User: The target is a bacterial methylated-DNA--protein-cysteine methyltransferase.

Target sequence: MTSFTYIDSPLGRLLLAAEESALTGLWIEGQRYFASTLPENAIRNDKLQIFRDAHCWLDAYFAGGAPGALPALSPRGTAFRKTVWNELLKIPHGTTVTYGELAARLQVVSDRPTSPRAVAGAVAHNPISLLIPCHRVVAANGIGGYAGGTDRKLWLLNLERN

Starting minibinder sequence: MSSEARRILRELLELARSSPRPDWGRFRRIVRRALRSLSPEERKEAAREFKRLLREEAKSNPSVRKYANGYKFQVYRLAGRSAEDLFRE

Predicted structure:
């Protein structure tokens, strides 16, 4: 059974979802693919420990620091997409990689050719914004797109560098 | 800048100044309500001035310094200014 809650942030209201004791979603109001993996039968439960842990992490993050250990994550998606999201988790706070660098890492990790289009699609469909740091993937010639919009992406990258 | 815009900026600055831990929801609601009473050009000017005022407050207020980027972003976003404008200025 999926539970959800809301947490306010400087980016707008965040929708968080969890199953058991792991986050399955975090969406920023107005982003593309909002709530895409949230089941229709999800029930609001503001008191789950996983949501309190996520709130603590988010508070530290928005204060400009590099937060400590992530709360437990269990994003739903294809095996390929989960591989991409696992590689995103390795991108350190305050740093970026290009889509080309990410694709190269994925080719090594999966020991198979990767499609740049499929990689970009997996990045864009990240169901746990902020915690899985898809905003840290940039284009070779600029910051690139972001499901939350380029203004939020620029702000997040600036927050992490300062 | 109009007297209403100045009043709005004082309210926003005071909320930021008096809030050791930000209430982002309350701040967002006040910003949204206040900026609806301003023209698009007044909103842009108010956002720029809020950035300046908040920078000055941050010099002596650690809580404001810590969260200033969030406050400024909310005002810029709701005033219809881009994040590029925020960092260019």
């Amino acid at each position: 059974m999926t539970s959800f809650t809301y947490i306010d942030s400087p980016l707008g209201r965040l929708l968080l979802a969890a199953e058991e004791s792991a986050l399955t979603g975090l969406w920023i109001e107005g982003q593309r693919y909002f709530a895409s993996t949230l089941p229709e039968n999800a029930i609001r439960n503001d008191k789950l420990q996983i949501f309190r842990d996520a709130h603590c992490w988010l508070d530290a993050y928005f204060a400009g620091g590099a937060p400590g250990a992530l709360p437990a994550l269990s994003p739903r998606g294809t095996a390929f997409r989960k591989t991409v999201w696992n590689e995103l988790l390795k991108i350190p706070h305050g740093t970026t990689v290009t889509y080309g660098e990410l694709a190269a890492r994925l080719q090594v990790v999966s020991d198979r050719p990767t499609s740049p289009r499929a990689v970009a699609g997996a990045v864009a469909h990240n169901p746990i914004s902020l915690l899985i740091p898809c905003h840290r993937v940039v284009a070779a010639n600029g910051i690139g797109g972001y499901a939350g919009g380029t203004d939020r992406k620029l702000w997040l990258l600036n927050l992490e560098r300062n | 800048m109009s007297s209403e815009a100045r009043r709005i900026l004082r309210e926003l600055l005071e909320l930021a100044r008096s809030s050791p831990r930000p209430d982002w929801g309350r701040f967002r609601r006040i910003v949204r309500r206040a900026l609806r009473s301003l023209s698009p050009e007044e909103r842009k000017e108010a956002a720029r001035e809020f950035k300046r005022l908040l920078r000055e407050e941050a010099k002596s207020n650690p809580s404001v310094r810590k969260y200033a980027n969030g406050y400024k972003f909310q005002v810029y976003r709701l005033a219809g200014r881009s994040a590029e404008d925020l960092f260019r200025e």

Nothing here comes from an assay; all structures and effects on binding are a model's predictions.

The first mutant carries W24Y, Y67R, F73M and F87A. In the starting binder, Trp24 rests on target Asp8, Ser9 and Pro10, and Tyr67 on target Ala63. Phe73 meets target Leu11, Asp151, Arg152 and Trp155, while Phe87 covers target Leu154, Trp155 and Asn158. Is predicted binding impaired by these mutations?

Reply: Yes, it is predicted to be impaired, so the starting design remains the baseline. The mutant has no reliable placement on the target. Losing aromatic packing may be the cause, but the four mutations can't be judged separately.

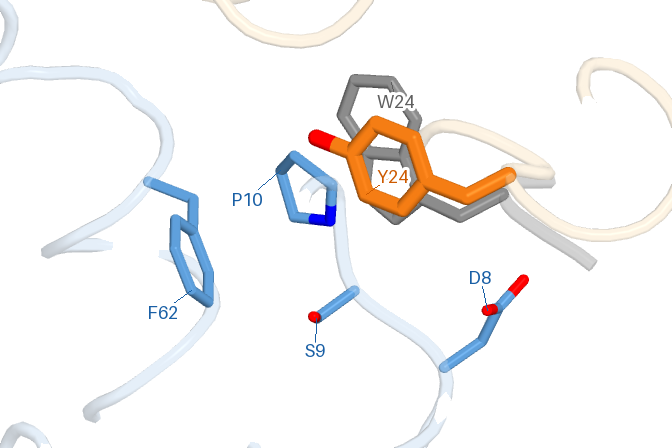
W24Y is shown with the old side chain in gray, the new one in orange, and target Asp8, Ser9, Pro10 and Phe62 in blue. The close-ups each come from a single predicted structure, whose polar contacts are dashed; some don't hold up in repeat predictions, and the text doesn't count them.

User: Next, W24Y is paired with N69K. Binder Trp24, in helix 2, lies along target Asp8 to Pro10. Asn69, in helix 4, touches target Trp155 and hydrogen-bonds to it through the backbone. Does this pair give better predicted affinity than the baseline has?

Reply: Yes, far better predicted affinity, and this becomes the baseline. Tyr24 keeps the old packing, and both it and binder Gly25 gain backbone hydrogen bonds to target Asp8. Lys69 retains the backbone bond and now lies against target Leu159 and Asn162. Lysine's longer reach plausibly helps, though either mutation could be responsible.

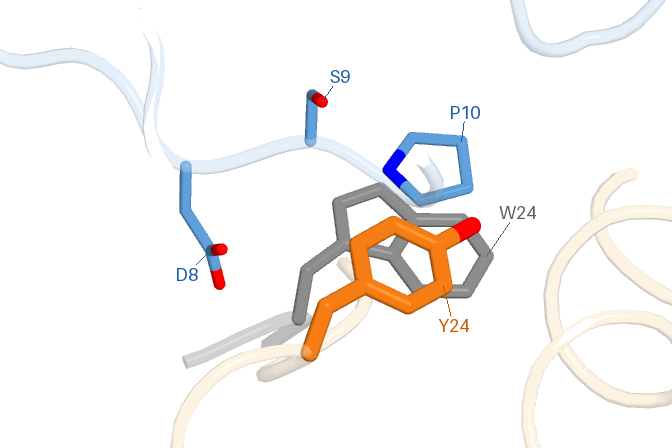
W24Y is shown beside target Asp8, Ser9 and Pro10.

User: Y67F and R77K both alter helix 4, where Tyr67 touches target Ala63 and Arg77 currently has no stable partner on the target. Would you keep this mutant or drop it?

Reply: Drop it; predicted binding suffers badly. Removing a hydroxyl and exchanging one positive side chain for another look mild, yet no dependable pose emerges. The baseline's contacts don't explain so large a loss.

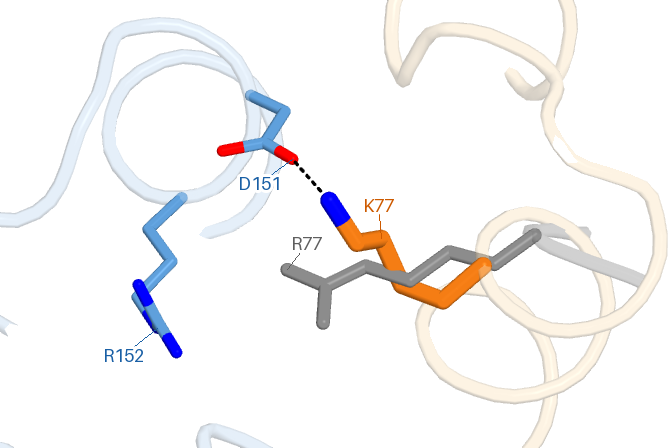
R77K is shown with target Asp151 and Arg152.

User: Consider G25S, R28F, Q74M and F87W. The backbone of binder Gly25 bonds to target Asp8. Arg28 forms a salt bridge with that aspartate, bonds to the backbone of target Ser9 and touches target Gly12. Gln74 bonds to the backbone of target Pro10, and Phe87 meets target Asn158. Explain whether this mutant is expected to gain or lose affinity.

Reply: It loses a great deal of predicted affinity. The binder shifts: Ser25 only grazes target Asp8, Phe28 skims target Ser9, Pro10 and Gly12, Trp87 hardly reaches target Asn158, and Met74 holds no lasting contact. Binder Tyr24 and Lys69 also lose their backbone bonds. Removing several polar anchors together may have unseated it.

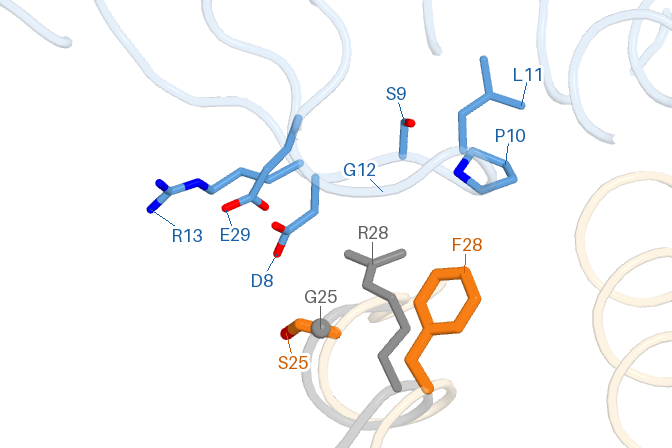
R28F and G25S are shown near target Asp8 through Arg13 and Glu29.

User: Binder Lys66 sits against target Ala63, and Ala83, in helix 5, against target Asp151. Is a mutant with K66S and A83S worth pursuing for binding?

Reply: No, it is predicted to bind far worse, and its position on the target is uncertain. Serine offers little nonpolar surface and favors helices less than either original residue, so packing or helix stability could suffer.

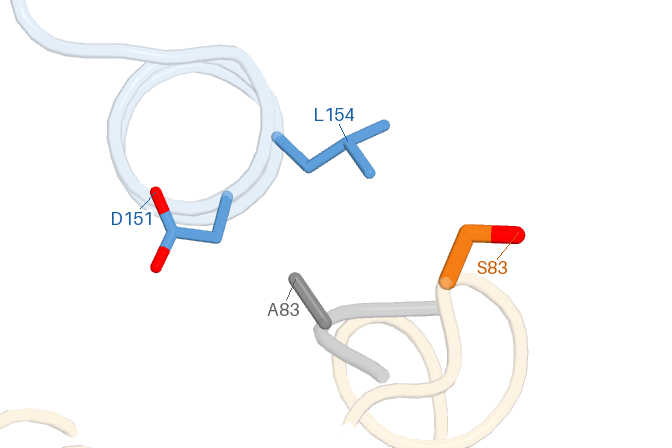
A83S is shown with target Asp151 and Leu154.

User: Binder Phe73 now contacts target Pro10, Leu11, Arg152 and Trp155. Is F73M alone deleterious to predicted binding?

Reply: Yes, it is computed to be deleterious. Of those partners, Met73 keeps only Pro10 and Trp155. Binder Lys69 loses its backbone bond, and binder Tyr76 and Ala83 lose, respectively, a hydrogen bond and packing with target Asp151. In this baseline, the rigid ring seems to support the surrounding contacts better than a flexible chain does.

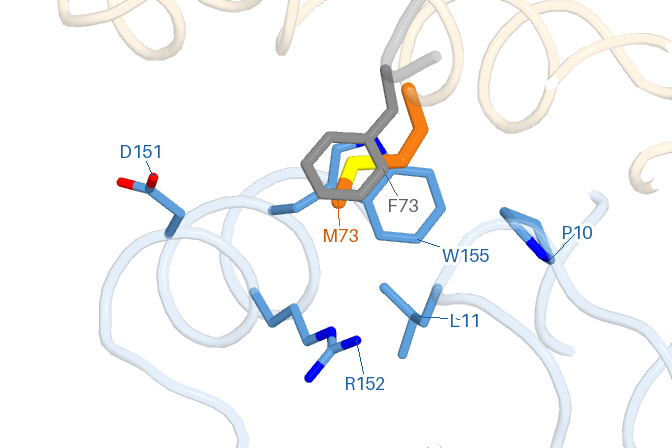
F73M is shown among target Pro10, Leu11, Asp151, Arg152 and Trp155.

User: Binder Gly25 has its backbone bond to target Asp8, and Ala83 touches target Asp151. Is modelled binding impaired by G25V with A83I?

Reply: No, it's roughly preserved in the prediction, and the baseline stays. Val25 keeps the bond, which needs no particular side chain, and Ile83 settles against target Leu154 and Trp155. That hydrophobic packing may be offset by lost contacts between binder Arg28 and target Gly12, and between binder Glu84 and target Leu154.

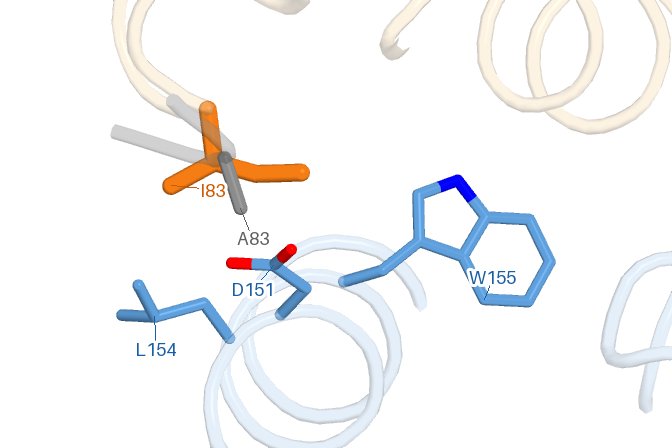
A83I is shown beside target Asp151, Leu154 and Trp155.

User: Arg21, in a binder loop, brushes target His55 and Asp59, while Glu84 leans on target Leu154. Do R21I and E84Y give better predicted affinity than the baseline has?

Reply: No, far poorer predicted affinity, with no trustworthy pose. Isoleucine removes a positive charge near an aspartate, and tyrosine adds bulk to helix 5. Either might matter.

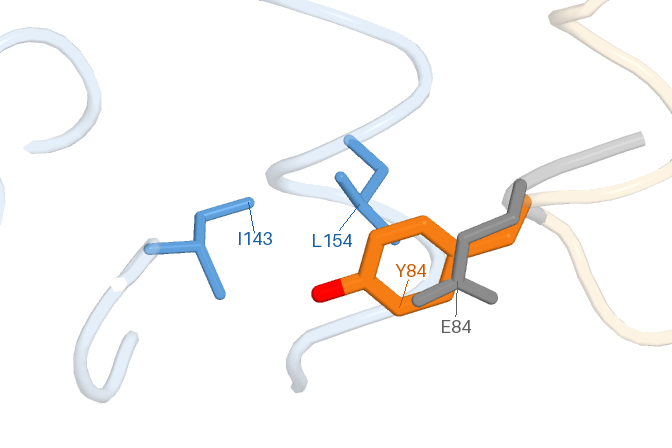
E84Y is shown with target Ile143 and Leu154.

User: Take Y24R, Y67F, Q74N and Y76K. Binder Tyr24 covers target Asp8 to Pro10 and bonds to that aspartate, and Tyr67 touches target Ala63. Gln74 bonds to target Pro10's backbone, and Tyr76 both touches and hydrogen-bonds to target Asp151. Would you keep this mutant or drop it?

Reply: Drop it; modelled binding suffers severely, and the binder can't be placed with confidence. Trading two contacting rings for flexible, charged chains is a plausible cause, though no mutation is isolated here.

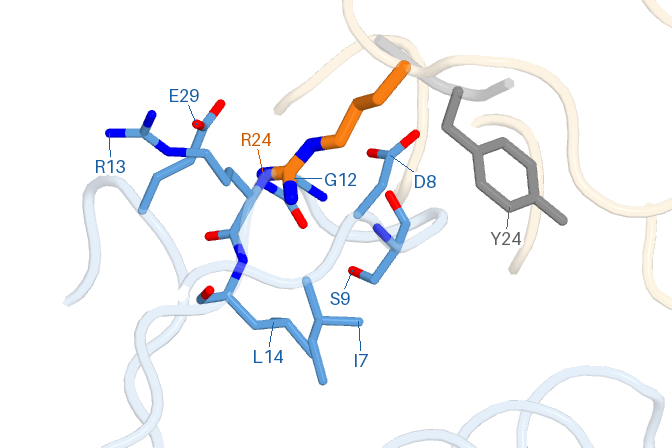
Y24R is overlaid on the earlier design's pose, near target Ile7, Asp8, Ser9, Gly12 and Arg13.

User: Binder Arg81 lies in the loop between helices 4 and 5, with no consistent target contact. Is the R81L mutant worth pursuing for binding?

Reply: Yes, it is predicted to bind far better, and it becomes the baseline. Leu81 makes no consistent contact either. Binder Gln74 gains packing on target Pro10, and binder Asp23 no longer sits near the like-charged target Asp8, although binder Tyr24 and Gly25 lose their backbone bonds there. The effect is probably indirect, perhaps through loop shape; the contacts don't account for its size.

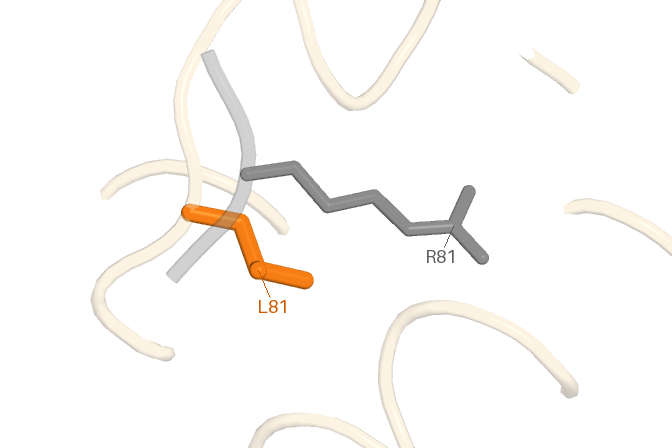
R81L is shown with no target residue close enough to draw.

User: In this baseline, binder Phe73 contacts target Leu11, Asp151, Arg152 and Trp155. Is F73M deleterious to predicted binding here?

Reply: No, it is predicted to be about neutral, so the baseline stands. Met73 nestles among target Pro10, Leu11, Phe62 and Trp155. Binder Gly70 and Lys69 gain hydrogen bonds to the backbones of target Phe62 and Asn162, while binder Arg28 and Lys66 lose contacts. The same mutation hurt earlier, so its effect appears to depend on the rest of the binder.

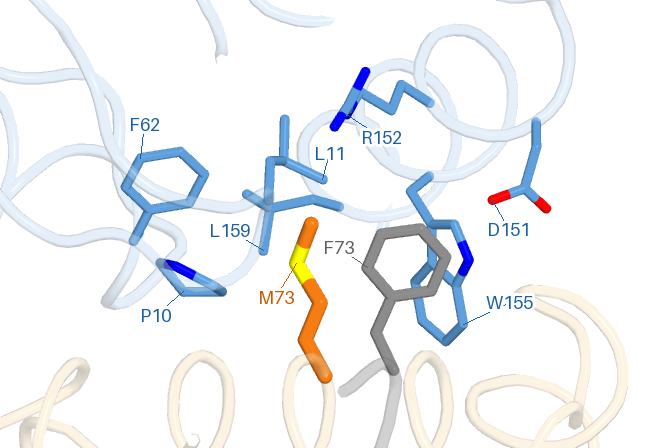
F73M is shown amid target Pro10, Leu11, Phe62, Asp151, Arg152, Trp155 and Leu159.

User: Binder Tyr24 lies on target Asp8 to Pro10, and Arg28 has its salt bridge to target Asp8 plus contacts with target Ser9 and Gly12. Explain whether Y24W with R28A is expected to gain or lose affinity.

Reply: Neither; predicted affinity is about conserved, and neither mutation is carried forward. Trp24 covers the same patch, while Ala28 loses touch with the target and binder Arg77 loses its salt bridge to target Asp151. New contacts may compensate: binder Tyr67 reaches target Phe62, and Lys69 reaches target Trp155 and Asn158.

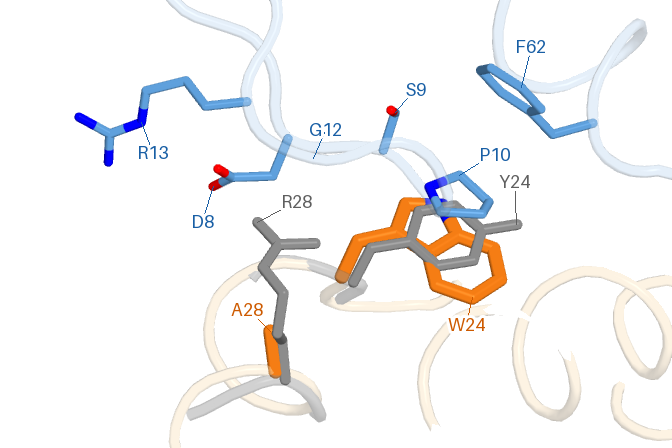
Y24W and R28A are shown with target Asp8, Ser9, Pro10, Gly12, Arg13 and Phe62.

User: Now take L9F, L13I, F73M and Q74L. Binder Leu9 and Leu13, in helix 1, have no regular target contact. Phe73 meets target Leu11, Asp151, Arg152 and Trp155, and Gln74 rests on target Pro10. Is predicted binding impaired by this set?

Reply: Not at all; it's predicted to be enhanced, and all four enter the baseline. Met73 again fits among target Pro10, Leu11, Phe62 and Trp155, and the bonds from binder Gly70 and Lys69 to the target backbone reappear. Leu74 offers target Pro10 a nonpolar partner, while Phe9 and Ile13 stay off the interface. Since F73M alone was neutral, the gain presumably needs at least one of the other three.

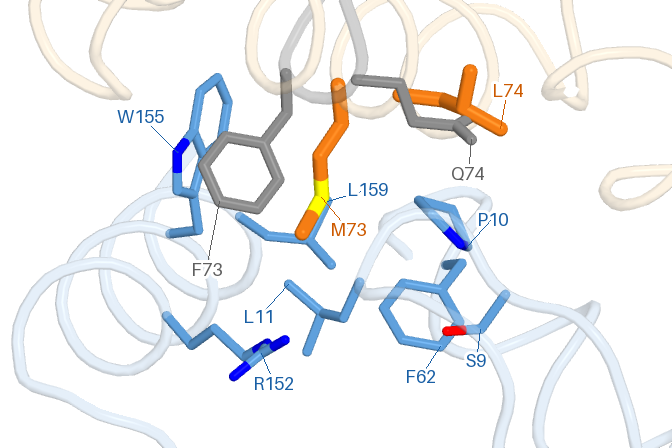
F73M and Q74L are shown near target Pro10, Leu11, Phe62 and Trp155.

User: Another mutant combines Y24F, Y76R, R77N and L81F. Binder Tyr24 covers target Asp8 to Pro10, and Tyr76 leans on target Trp155, which Leu81 just grazes. Arg77 bonds to the backbones of target Pro10 and Leu11, lies against target Leu11 and Trp155, and pairs with target Asp151 near the positive Arg152. Does this give better predicted affinity than the baseline has?

Reply: No, much poorer predicted affinity, without a credible pose. Asparagine is probably too short to replace Arg77's network and lacks its charge, but the other mutations may contribute too.

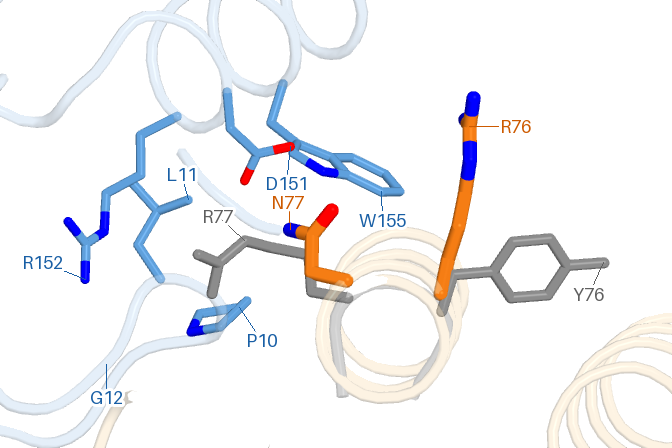
R77N and Y76R are overlaid on the earlier design's pose, with target Pro10, Leu11, Gly12, Asp151, Arg152 and Trp155.

User: Ser82, in the binder loop before helix 5, lightly touches target Trp155. Would you keep the S82I mutant or drop it?

Reply: Drop it; predicted binding suffers greatly. Ile82 has no stable target contact, and binder Phe87 loses its packing on target Asn162. A bulky nonpolar side chain might distort the loop, though these small contact changes explain little.

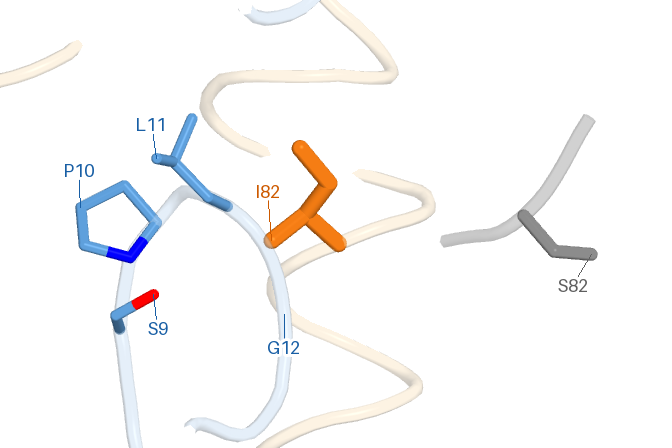
S82I is shown with the old binder overlaid on the new pose, alongside target Ser9, Pro10, Leu11 and Gly12.

User: S82T replaces the same serine at the edge of target Trp155. Explain whether this mutant is expected to gain or lose affinity.

Reply: Neither; computed affinity is essentially conserved, so the baseline keeps serine. Thr82 brushes the same tryptophan. Threonine is branched like isoleucine, which suggests that small size or a hydroxyl matters more here than branching.

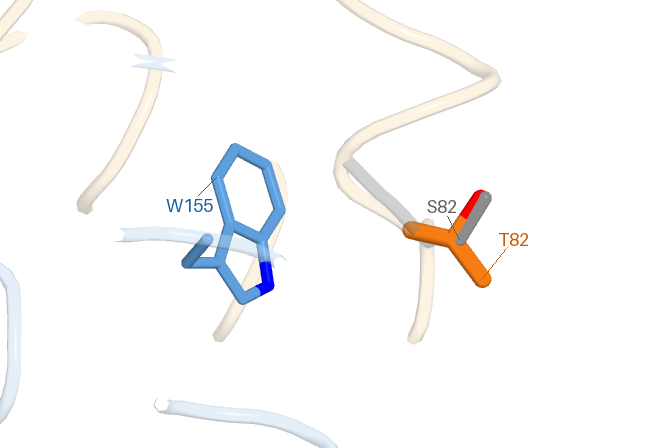
S82T is shown beside target Trp155.

User: Binder Leu54, in helix 3, has no persistent target contact, and Ser82 grazes target Trp155. Is L54I with S82T worth pursuing for binding?

Reply: Not for binding; the prediction is about unchanged, and the baseline stays. Ile54 remains off the interface and Thr82 keeps the light touch. With S82T neutral alone, L54I appears tolerated too.

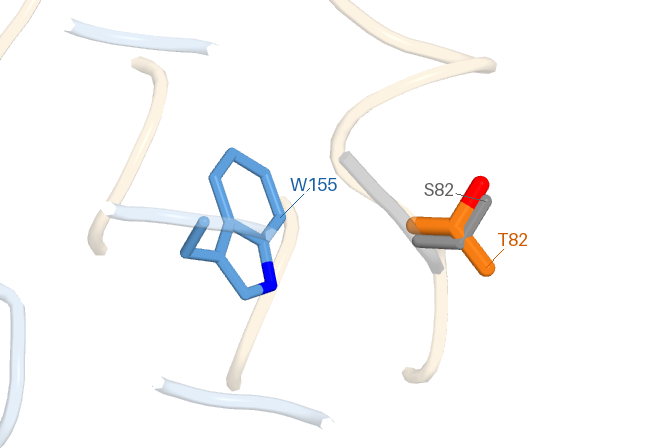
The S82T mutation of this pair is shown with target Trp155.

User: Consider R28H, K69Y, R77D and A83E. Binder Arg28 pairs with target Asp8. Lys69 touches target Ala63 and Leu159 and bonds to target Asn162's backbone. Arg77 links target Pro10, Leu11, Asp151 and Trp155, and Ala83 sits against target Trp155 and Asn158. Is this set deleterious to predicted binding?

Reply: Yes, it is predicted to be strongly deleterious, and no convincing pose remains. Asp77 would put a negative charge near target Asp151, and Glu83 would add another nearby. Repulsion is a reasonable guess, but the four effects can't be separated.

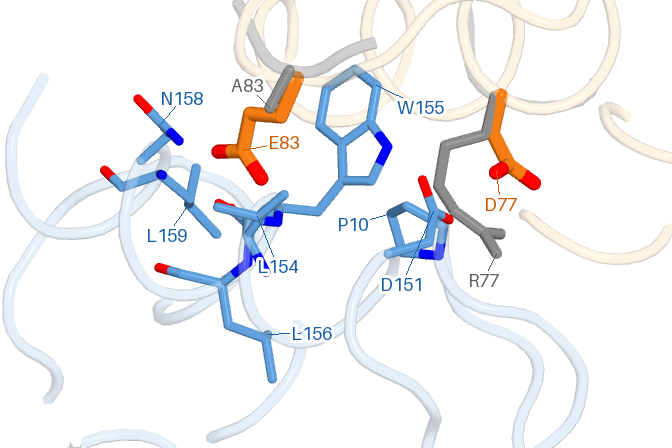
R77D and A83E are overlaid on the earlier design's pose, near target Pro10, Asp151, Leu154, Trp155 and Asn158.

User: Which design is best overall, and what does this target want from a binder?

Reply: The best carries L9F, L13I, W24Y, N69K, F73M, Q74L and R81L. It is predicted to bind far better than the start, with a confidently modelled interface.

Final sequence: MSSEARRIFRELIELARSSPRPDYGRFRRIVRRALRSLSPEERKEAAREFKRLLREEAKSNPSVRKYAKGYKMLVYRLAGLSAEDLFRE

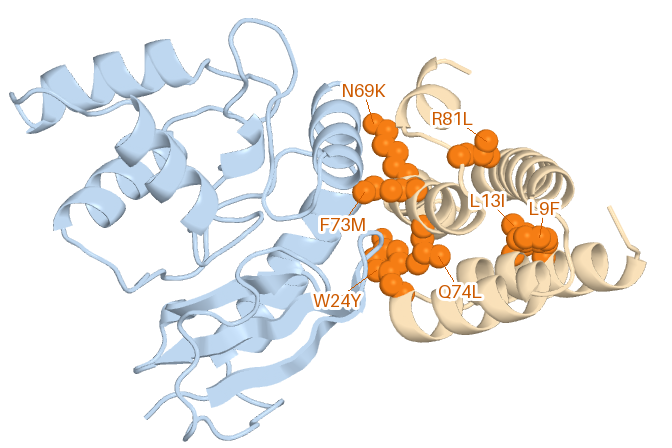
The final complex is shown with the target in pale blue, the binder in pale orange, and side chains that differ from the start as orange spheres.

The predictions favor nonpolar cover over target Pro10, Leu11, Phe62 and Trp155. Binder Met73 touches all four, Leu74 adds to the proline, and Tyr76, Ala83, Leu86 and Phe87 surround the tryptophan. Methionine matches phenylalanine at position 73 only once Leu81 is present. At binder position 24, a tyrosine or tryptophan ring suits target Asp8 to Pro10.

Around that center, the favored design sets binder Arg21, Arg28 and Arg77 against target Asp59, Asp8 and Asp151, though Arg28 was dispensable in one pairing. Binder Tyr67 and the long Lys69 cover target Ala63, while Lys69 and Gly70 hydrogen-bond to the target backbone.

In the binder loop, the predictions favor leucine over arginine at 81 and serine or threonine at 82, despite little direct contact. They argue against isoleucine at 82 and, less certainly because those mutations came in groups, against stripping several interface rings or polar anchors at once or placing acidic side chains near target Asp151.